Side-chain preferences of a helix-turn-helix regulator

The target was a helix-turn-helix transcriptional regulator from Alphaproteobacteria: MPPRDQINHQCPIRDVLDRMGDAWSLLVMLELSRGPCRFNALRRVVDGISQRMLAVTLRHLERDGLISRQVLPLSPPQVEYALTGLGGSLIARVNLLRDWAVEHQPQVWQARAAYDARDASAEKAA

The starting design was a minibinder of 64 residues: SLEGARRLLMEILGPIFGPIFLRAFAEDVAASDGSGPEEKAREYYNEMQNIANQIVDILLRDLQ

Co-folded model of the target and the binder:
Amino acid sequence: MPPRDQINHQCPIRDVLDRMGDAWSLLVMLELSRGPCRFNALRRVVDGISQRMLAVTLRHLERDGLISRQVLPLSPPQVEYALTGLGGSLIARVNLLRDWAVEHQPQVWQARAAYDARDASAEKAA
Amino acid sequence: SLEGARRLLMEILGPIFGPIFLRAFAEDVAASDGSGPEEKAREYYNEMQNIANQIVDILLRDLQ
């Protein structure tokens, strides 16, 4: 648990919204890695995100150059969001982390079990 | 197995998301008159679980 700072009753609601926008960023990028998507369609596939929170999240991602916004030449015009090359390269690294976890999870569980057996013995002896 | 991979991925995400949700929770409580902190904590925990589960679902589905 992080240490508590002195209570600050003046933190604006915008700070909370900005913080939570960061929490949704990876999920939104993963959905966009499946293809370009319009705002309302994206909101429907990201379960539990509010319209306001999705707008904050998309702004953060665009600001960092991880997604792009495109106005499609349709009638009426429609806005589409897509990963940039930079955003795609980040998701590629996330997929490598997934691959590592899938390949090595038995070794992790075996190591944890061995450690917990030693810790339980030491705890009982105390 | 795929269930073991799911559990490991969820545990990897915990240290990444935990501080984000704890900070958001603390800021929300500080911005209010302090009412309902237990219910707010539950809501932030549930939201964290929802986001992490969706991430892991996508990651494991894309292997197919």
């Amino acid at each position: 648990m992080p240490p508590r700072d002195q209570i600050n009753h003046q933190c604006p609601i915008r700070d909370v919204l900005d913080r939570m926008g960061d929490a949704w960023s990876l999920l939104v990028m993963l959905e966009l890695s499946r293809g370009p998507c319009r705002f309302n369609a994206l909101r429907r596939v990201v379960d539990g995100i509010s319209q306001r929170m999705l707008a904050v999240t998309l702004r953060h991602l665009e600001r960092d150059g991880l997604i792009s916004r495109q106005v499609l030449p349709l009638s009426p015009p429609q806005v589409e969001y897509a990963l940039t090359g930079l955003g795609g390269s980040l998701i590629a690294r996330v997929n490598l982390l997934r691959d590592w976890a899938v390949e090595h999870q038995p070794q992790v569980w075996q190591a944890r079990a061995a450690y917990d057996a030693r810790d339980a013995s030491a705890e009982k002896a105390a | 197995s795929l269930e073991g991979a799911r559990r490991l991925l969820m545990e990897i995400l915990g240290p990444i998301f935990g501080p984000i949700f704890l900070r958001a929770f603390a800021e929300d409580v500080a911005a209010s008159d302090g009412s309902g902190p237990e219910e707010k904590a539950r809501e932030y925990y549930n939201e964290m679980q929802n986001i992490a589960n969706q991430i892991v679902d996508i990651l494991l589905r894309d292997l197919q």

The site was mostly helical. The binder's first helix ran from a patch around target A101, V102 and W109 to target R19, M20 and A23. Its second helix lay over target W24, L27 and L30, reaching target R98 and the loop residue D47. The surface thus mixed nonpolar patches with charged side chains.

All structures and binding effects described here were predicted by a model, and none is an experimental finding. Each mutant was made from the best design so far, called the baseline, and compared with it. Edits always refer to the binder.

The first mutant was R7E+E47M. Binder R7 rested on target W109, while binder E47 touched target M20 and hydrogen-bonded to target W24. The variant was predicted to bind about as well as the baseline, and was not kept. E7 still met target W109, and M47 kept only its packing against target W24. Binder G4 and E11 lost their interactions with target W109. The hydrogen bond at position 47 therefore seemed dispensable, although the edits could have offset each other.

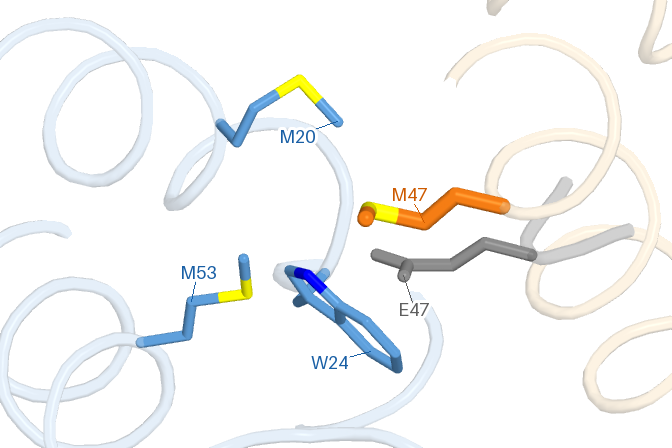
E47M is shown with target M20, W24 and M53, with the old side chain gray, the new one orange and the target's residues blue. Throughout, dashed lines are the polar contacts of just the one model drawn; the description keeps to bonds found in a majority of the models.

E27Y+Q54R+L59Y changed both helices. E27 formed a salt bridge with target R19, Q54 touched target L27 and hydrogen-bonded to the backbone of target D47, and L59 sat among target L30, V94 and R98. The result was predicted to be a far looser binder than the baseline. It could not be placed reliably, so its contacts were unknown. Losing the salt bridge and crowding a leucine site with a ring were both plausible causes.

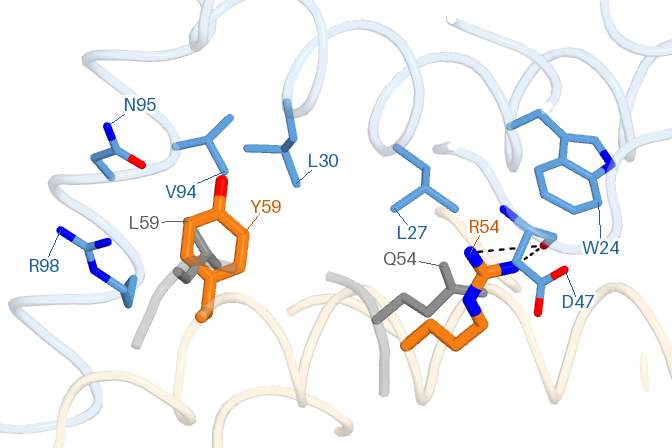
L59Y and Q54R are shown with target L27, L30, D47, V94 and R98.

In L8F+L9W+I58H, the original L8 lay against target A101, Q105, V108 and W109, L9 against target R98 and A101, and I58 against target L30 and E31. Together the edits strongly disfavored predicted binding. No trustworthy arrangement emerged. Aromatic rings may have been too bulky where the first helix approached target A101.

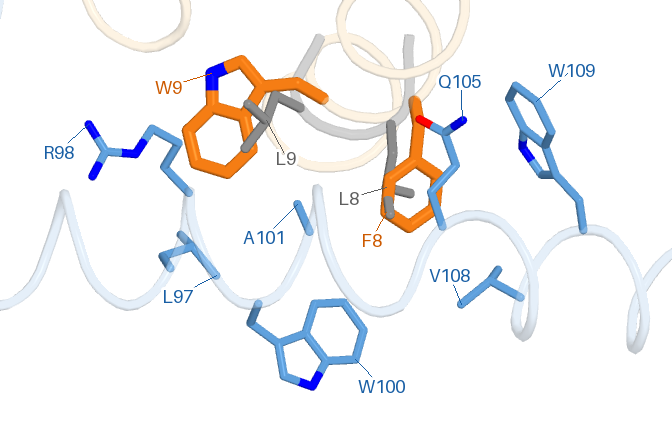
L8F and L9W are shown with target R98, A101, Q105 and W109.

S1L+R23L replaced S1, which grazed target Q105, and R23, which lay against the like-charged target R19. This variant was predicted to bind worse than the baseline. L1 made no lasting contact, and L23 still leaned on target R19. Removing a repulsion might have been expected to help, and the contacts did not explain the loss.

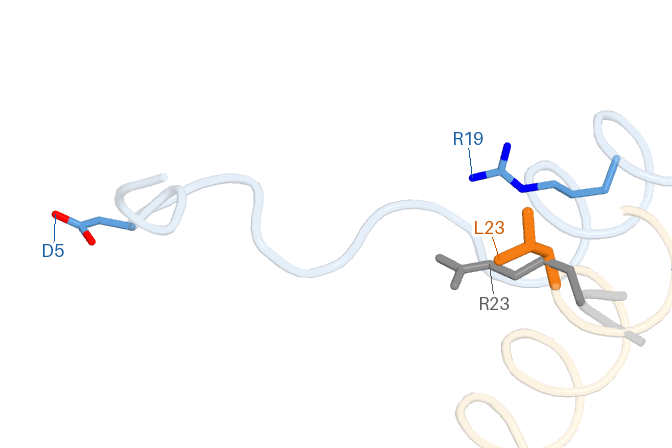
R23L is shown with target D5 and R19.

E27R+Q54K+L63P altered the glutamate paired with target R19, the glutamine bonded to target D47, and a loop leucine resting on target R98. The modelled binder was far looser than the baseline, and its position was uncertain. Reversing the charge beside target R19 probably turned attraction into repulsion, though the other edits could also have contributed.

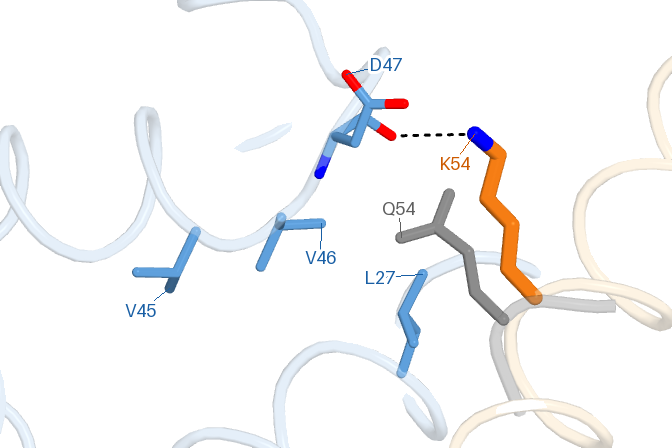
Q54K is shown with target L27, V45, V46 and D47.

L8V+L9M+D62E changed the two leucines flanking target A101, along with D62, which only brushed target R98. These edits heavily disfavored binding in the prediction, and no dependable complex was found. Although each looked conservative, valine is shorter than leucine and less suited to a helix, and methionine is more flexible. Shape may have mattered here as well as hydrophobicity.

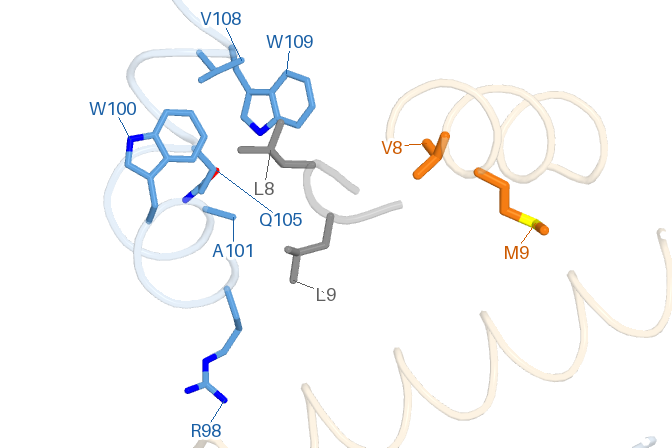
L8V and L9M are laid onto the earlier design's pose beside target R98, A101, V108 and W109.

Next came G4H+A30S+E47L. The backbone of G4 hydrogen-bonded to target W109, A30 had no consistent partner, and E47 met target M20 and W24. The variant was predicted to bind far worse, with its placement unresolved. Since an earlier mutant had tolerated a nonpolar residue at position 47, suspicion fell on histidine crowding target W109, but this was not isolated.

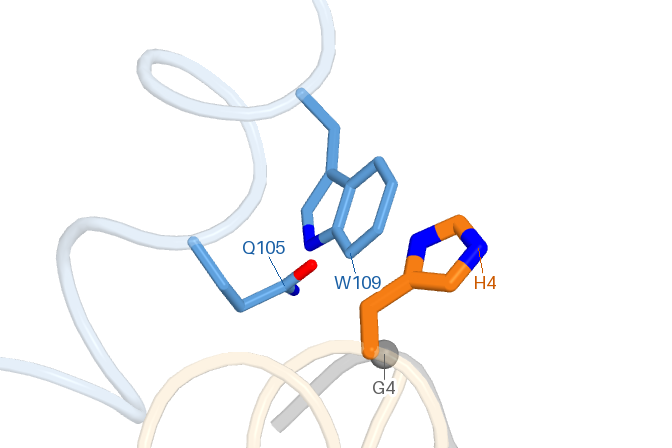
G4H is shown with target Q105 and W109.

A5Y+Q54F put rings in place of A5, which touched target V102, and Q54, which met target L27 and D47. The resulting binder was computed to be much looser than the baseline. Its contacts could not be read with confidence. Phenylalanine cannot make the side-chain hydrogen bonds of glutamine, and tyrosine may have overfilled the space at position 5.

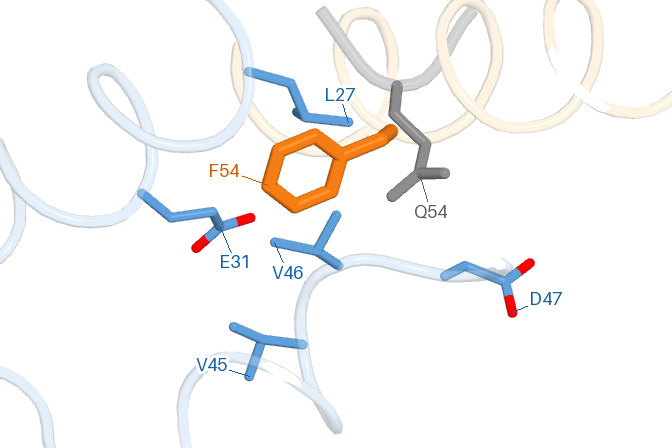
Q54F is laid onto the earlier design's pose beside target L27, E31 and D47.

G4Y+A5N+L9Q edited a cluster in which G4 met target W109, A5 met target V102, and L9 met target R98 and A101. The combination was predicted to disfavor binding greatly, and gave no clear binding geometry. Polar amides probably suited this packing surface poorly, and a ring in place of glycine may have held the helix away.

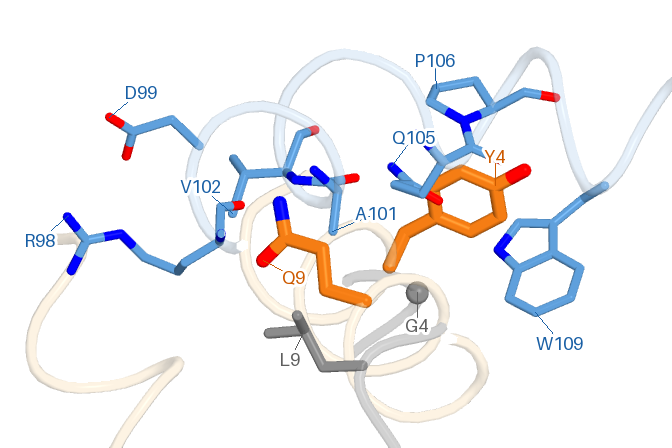
L9Q and G4Y are laid onto the earlier design's pose beside target R98, A101 and W109.

In A5L+L8K+E27L, the old A5 touched target V102, L8 nestled between target A101 and W109, and E27 paired with target R19. The variant was expected to bind far worse than the baseline. The model could not settle where it sat. Likely costs included placing a charge in a largely nonpolar patch and giving up the salt bridge.

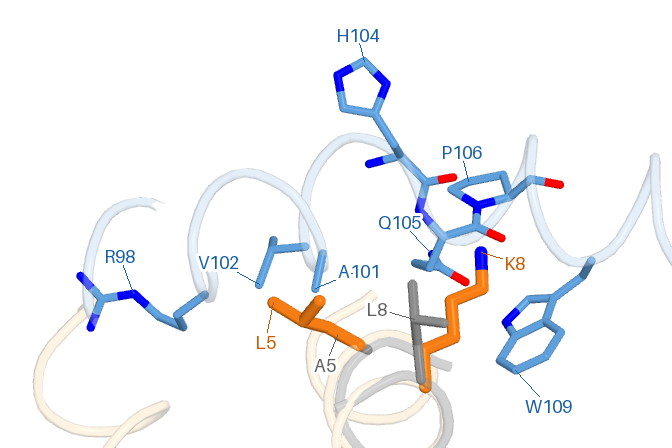
L8K and A5L are laid onto the earlier design's pose beside target A101, V102, Q105 and W109.

G4Y+E27S+Y44F changed the glycine beside target W109, the glutamate beside target R19, and a tyrosine lying on target M20. It gave a far looser predicted binder, again without a reliable placement. Bulk at position 4 or lost charge at position 27 seemed likelier causes than the missing hydroxyl at position 44, although the effects could not be separated.

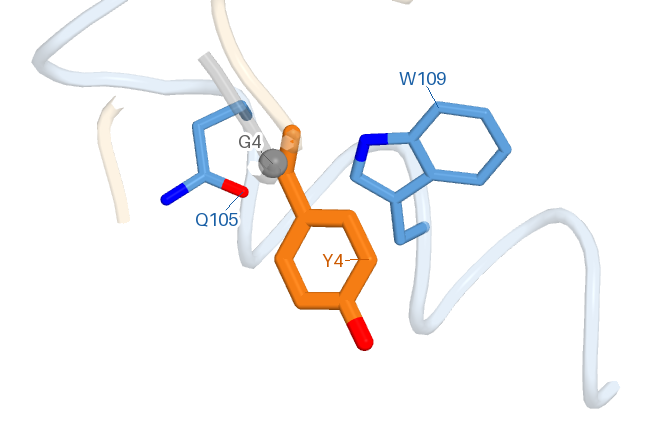
G4Y is shown with target Q105 and W109.

P15I+I58L replaced a proline in the first helix that had no regular contact with the target, and an isoleucine lying against target L30 and E31. The pair favored predicted binding, and this mutant became the baseline. I15 still had no regular partner, L58 kept the same neighbors, and binder L60 now touched target R98. Proline lacks the amide hydrogen used in helical hydrogen bonds, and leucine suits helices better than isoleucine does. The gain may therefore have come from better formed or better seated helices, with neither edit creditable alone.

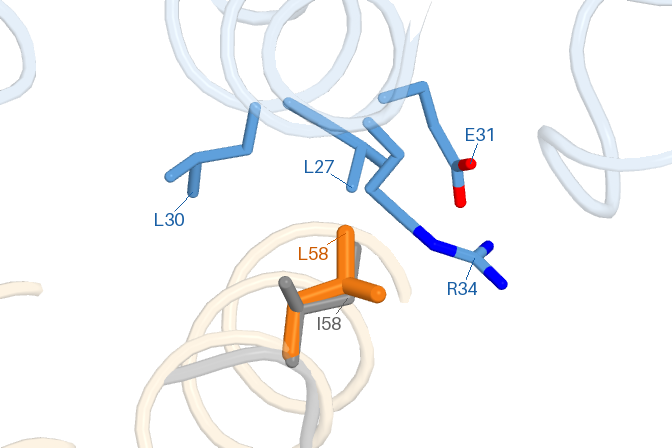
I58L is shown with target L27, L30, E31 and R34.

A5V+F17L+R23D was made on that background. A5 touched target V102, F17 skimmed target A23, and R23 faced the positive charge of target R19. The variant was predicted to bind better, and became the baseline in turn. V5 reached target A101 and Q105 as well as V102, L17 remained marginal, and D23 formed a salt bridge with target R19. Binder I20 gained contact with target D22 and binder L63 with target R98, while binder G4 lost its hydrogen bond. Modestly fuller packing and a complementary charge were the likely benefits. The contrast with the mutant carrying R23L suggested that creating an attraction mattered more than removing a repulsion.

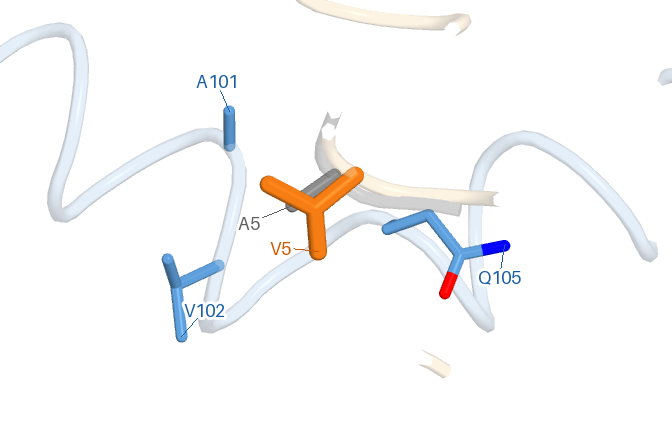
A5V is shown with target A101, V102 and Q105.

In A24Q+N50Y+L63Y, the old A24 sat on target M20, N50 hydrogen-bonded to the backbone of target D47, and L63 touched target R98. The modelled binder was far looser than the new baseline. Y50 packed against and hydrogen-bonded to target D47, and Y63 added target V102 and a hydrogen bond to target D99. However, Q24 lost hold of target M20, binder D23 stopped packing against target R19, and binder A31 left target P12. Glutamine may have lifted this stretch of helix, at a cost that new contacts elsewhere did not repay.

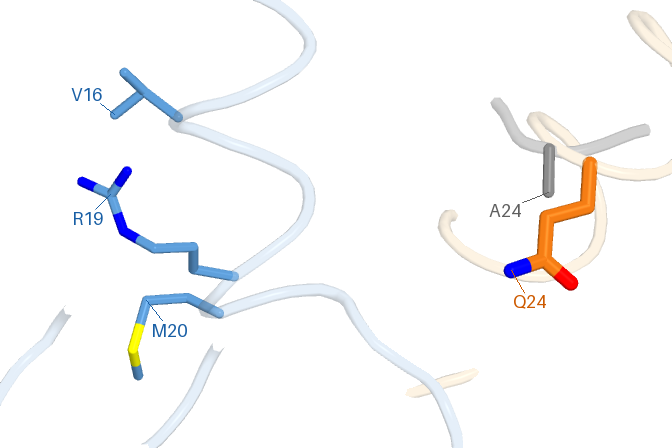
A24Q is shown with target V16, R19 and M20.

L9E+L59H changed two leucines beside target R98, with L9 also touching target A101 and L59 touching target L30 and V94. The edits sharply disfavored computed binding and left the complex poorly defined. A glutamate near arginine can look attractive, but these positions probably needed nonpolar packing, including against the arginine's hydrocarbon stem.

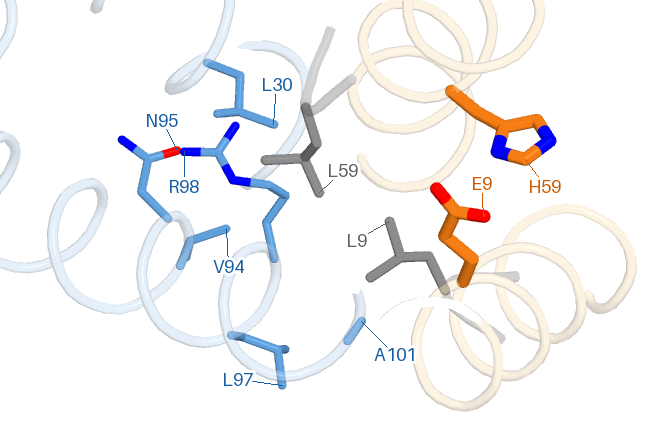
L59H and L9E are laid onto the earlier design's pose beside target L30, V94, R98 and A101.

E11Q+E27N neutralized E11, which formed a salt bridge with target R112, and E27, which bridged to target R19 while lying near the like-charged target D15. The variant was predicted to bind far worse. Q11 only grazed target W109 and R112, and N27 touched target R19 without an ion pair. Binder E47 regained its hydrogen bond to target W24. The two salt bridges thus appeared important, at least jointly.

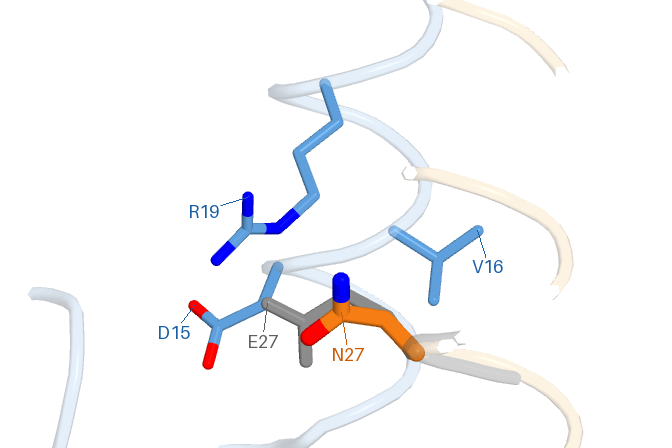
E27N is shown with target D15, V16 and R19.

G4F+F21I+Y44L replaced G4, now lightly touching target Q105 and W109, and two aromatic residues on target M20, of which F21 also met target A23. The predicted result was a much looser binder with no credible docked arrangement. Smaller side chains may have uncovered target M20, while phenylalanine may have found too little room at position 4.

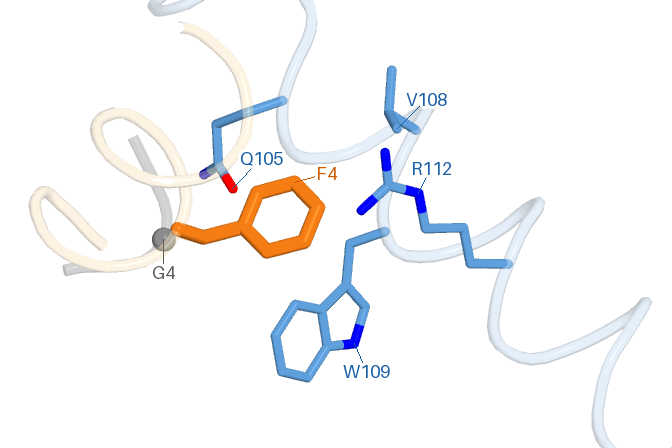
G4F is shown with target Q105, V108, W109 and R112.

In L9K+L17H+R61Y, the old L9 lay on target R98 and A101, L17 brushed target A23, and R61 stood near the like-charged target R34. These edits strongly disfavored modelled binding, and the new contacts could not be established. Lysine plausibly spoiled the packing and repelled target R98, outweighing any relief at position 61.

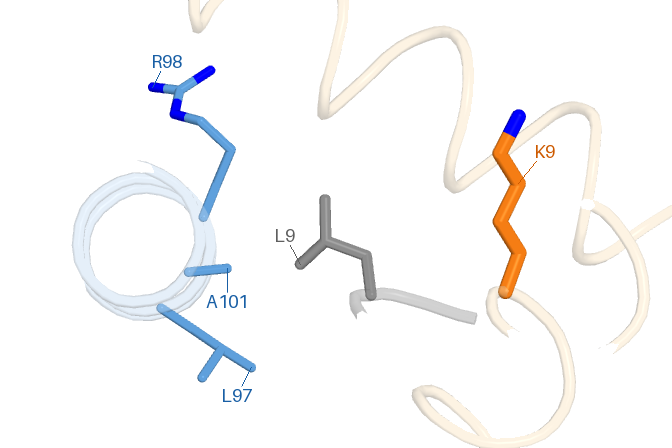
L9K is laid onto the earlier design's pose beside target L97, R98 and A101.

L8V+N50F changed the leucine against target A101, Q105 and V108, and the asparagine bonded to the backbone of target D47. The variant was predicted to bind far worse than the baseline. V8 kept the same neighbors, while F50 traded the hydrogen bond for packing against target W24, D47 and G48. Binder E47 lost contact with target W24, and binder E27 pressed against target D15. The lost bond, the closeness of those two acids or a slacker fit by valine could each have contributed.

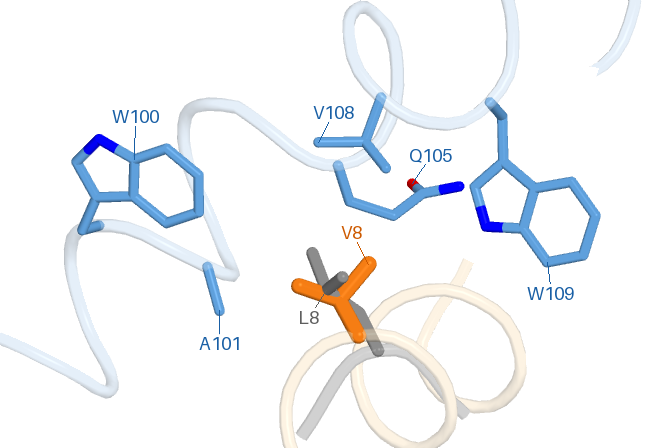
L8V is shown with target A101, Q105, V108 and W109.

The best design overall carried A5V+P15I+F17L+R23D+I58L. It was predicted to bind far better than the start, with a confidently modelled interface.

Its sequence was: SLEGVRRLLMEILGIILGPIFLDAFAEDVAASDGSGPEEKAREYYNEMQNIANQIVDLLLRDLQ

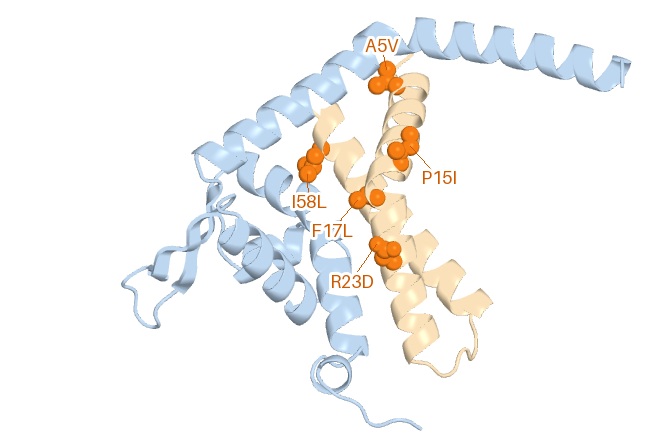
The whole final complex is shown with the target pale blue, the binder pale orange and the side chains that differ from the start as orange spheres.

Because every mutant combined edits, the preferences at single positions remained inferences. The predictions favored a nonpolar core, with binder L8 and L9 around target A101, and binder L58 and L59 on target L30. Binder I12, I51 and I55 also packed in the interface but were never varied. Around target M20, the favored design kept aromatic binder residues at 21 and 44 and a small alanine at 24. Glycine at binder position 4, a compact valine at 5 and a first helix without P15 completed the preferred shape.

Around that core, the predictions favored acidic binder residues at 23 and 27 facing target R19 and at 11 facing target R112, with the amides of binder N50 and Q54 bonding to the backbone of target D47. They disfavored mutants that put rings at binder position 4, changed the size or polarity of the leucines at 8, 9 and 59, removed the salt bridges, or exchanged those amides for aromatic or positively charged side chains.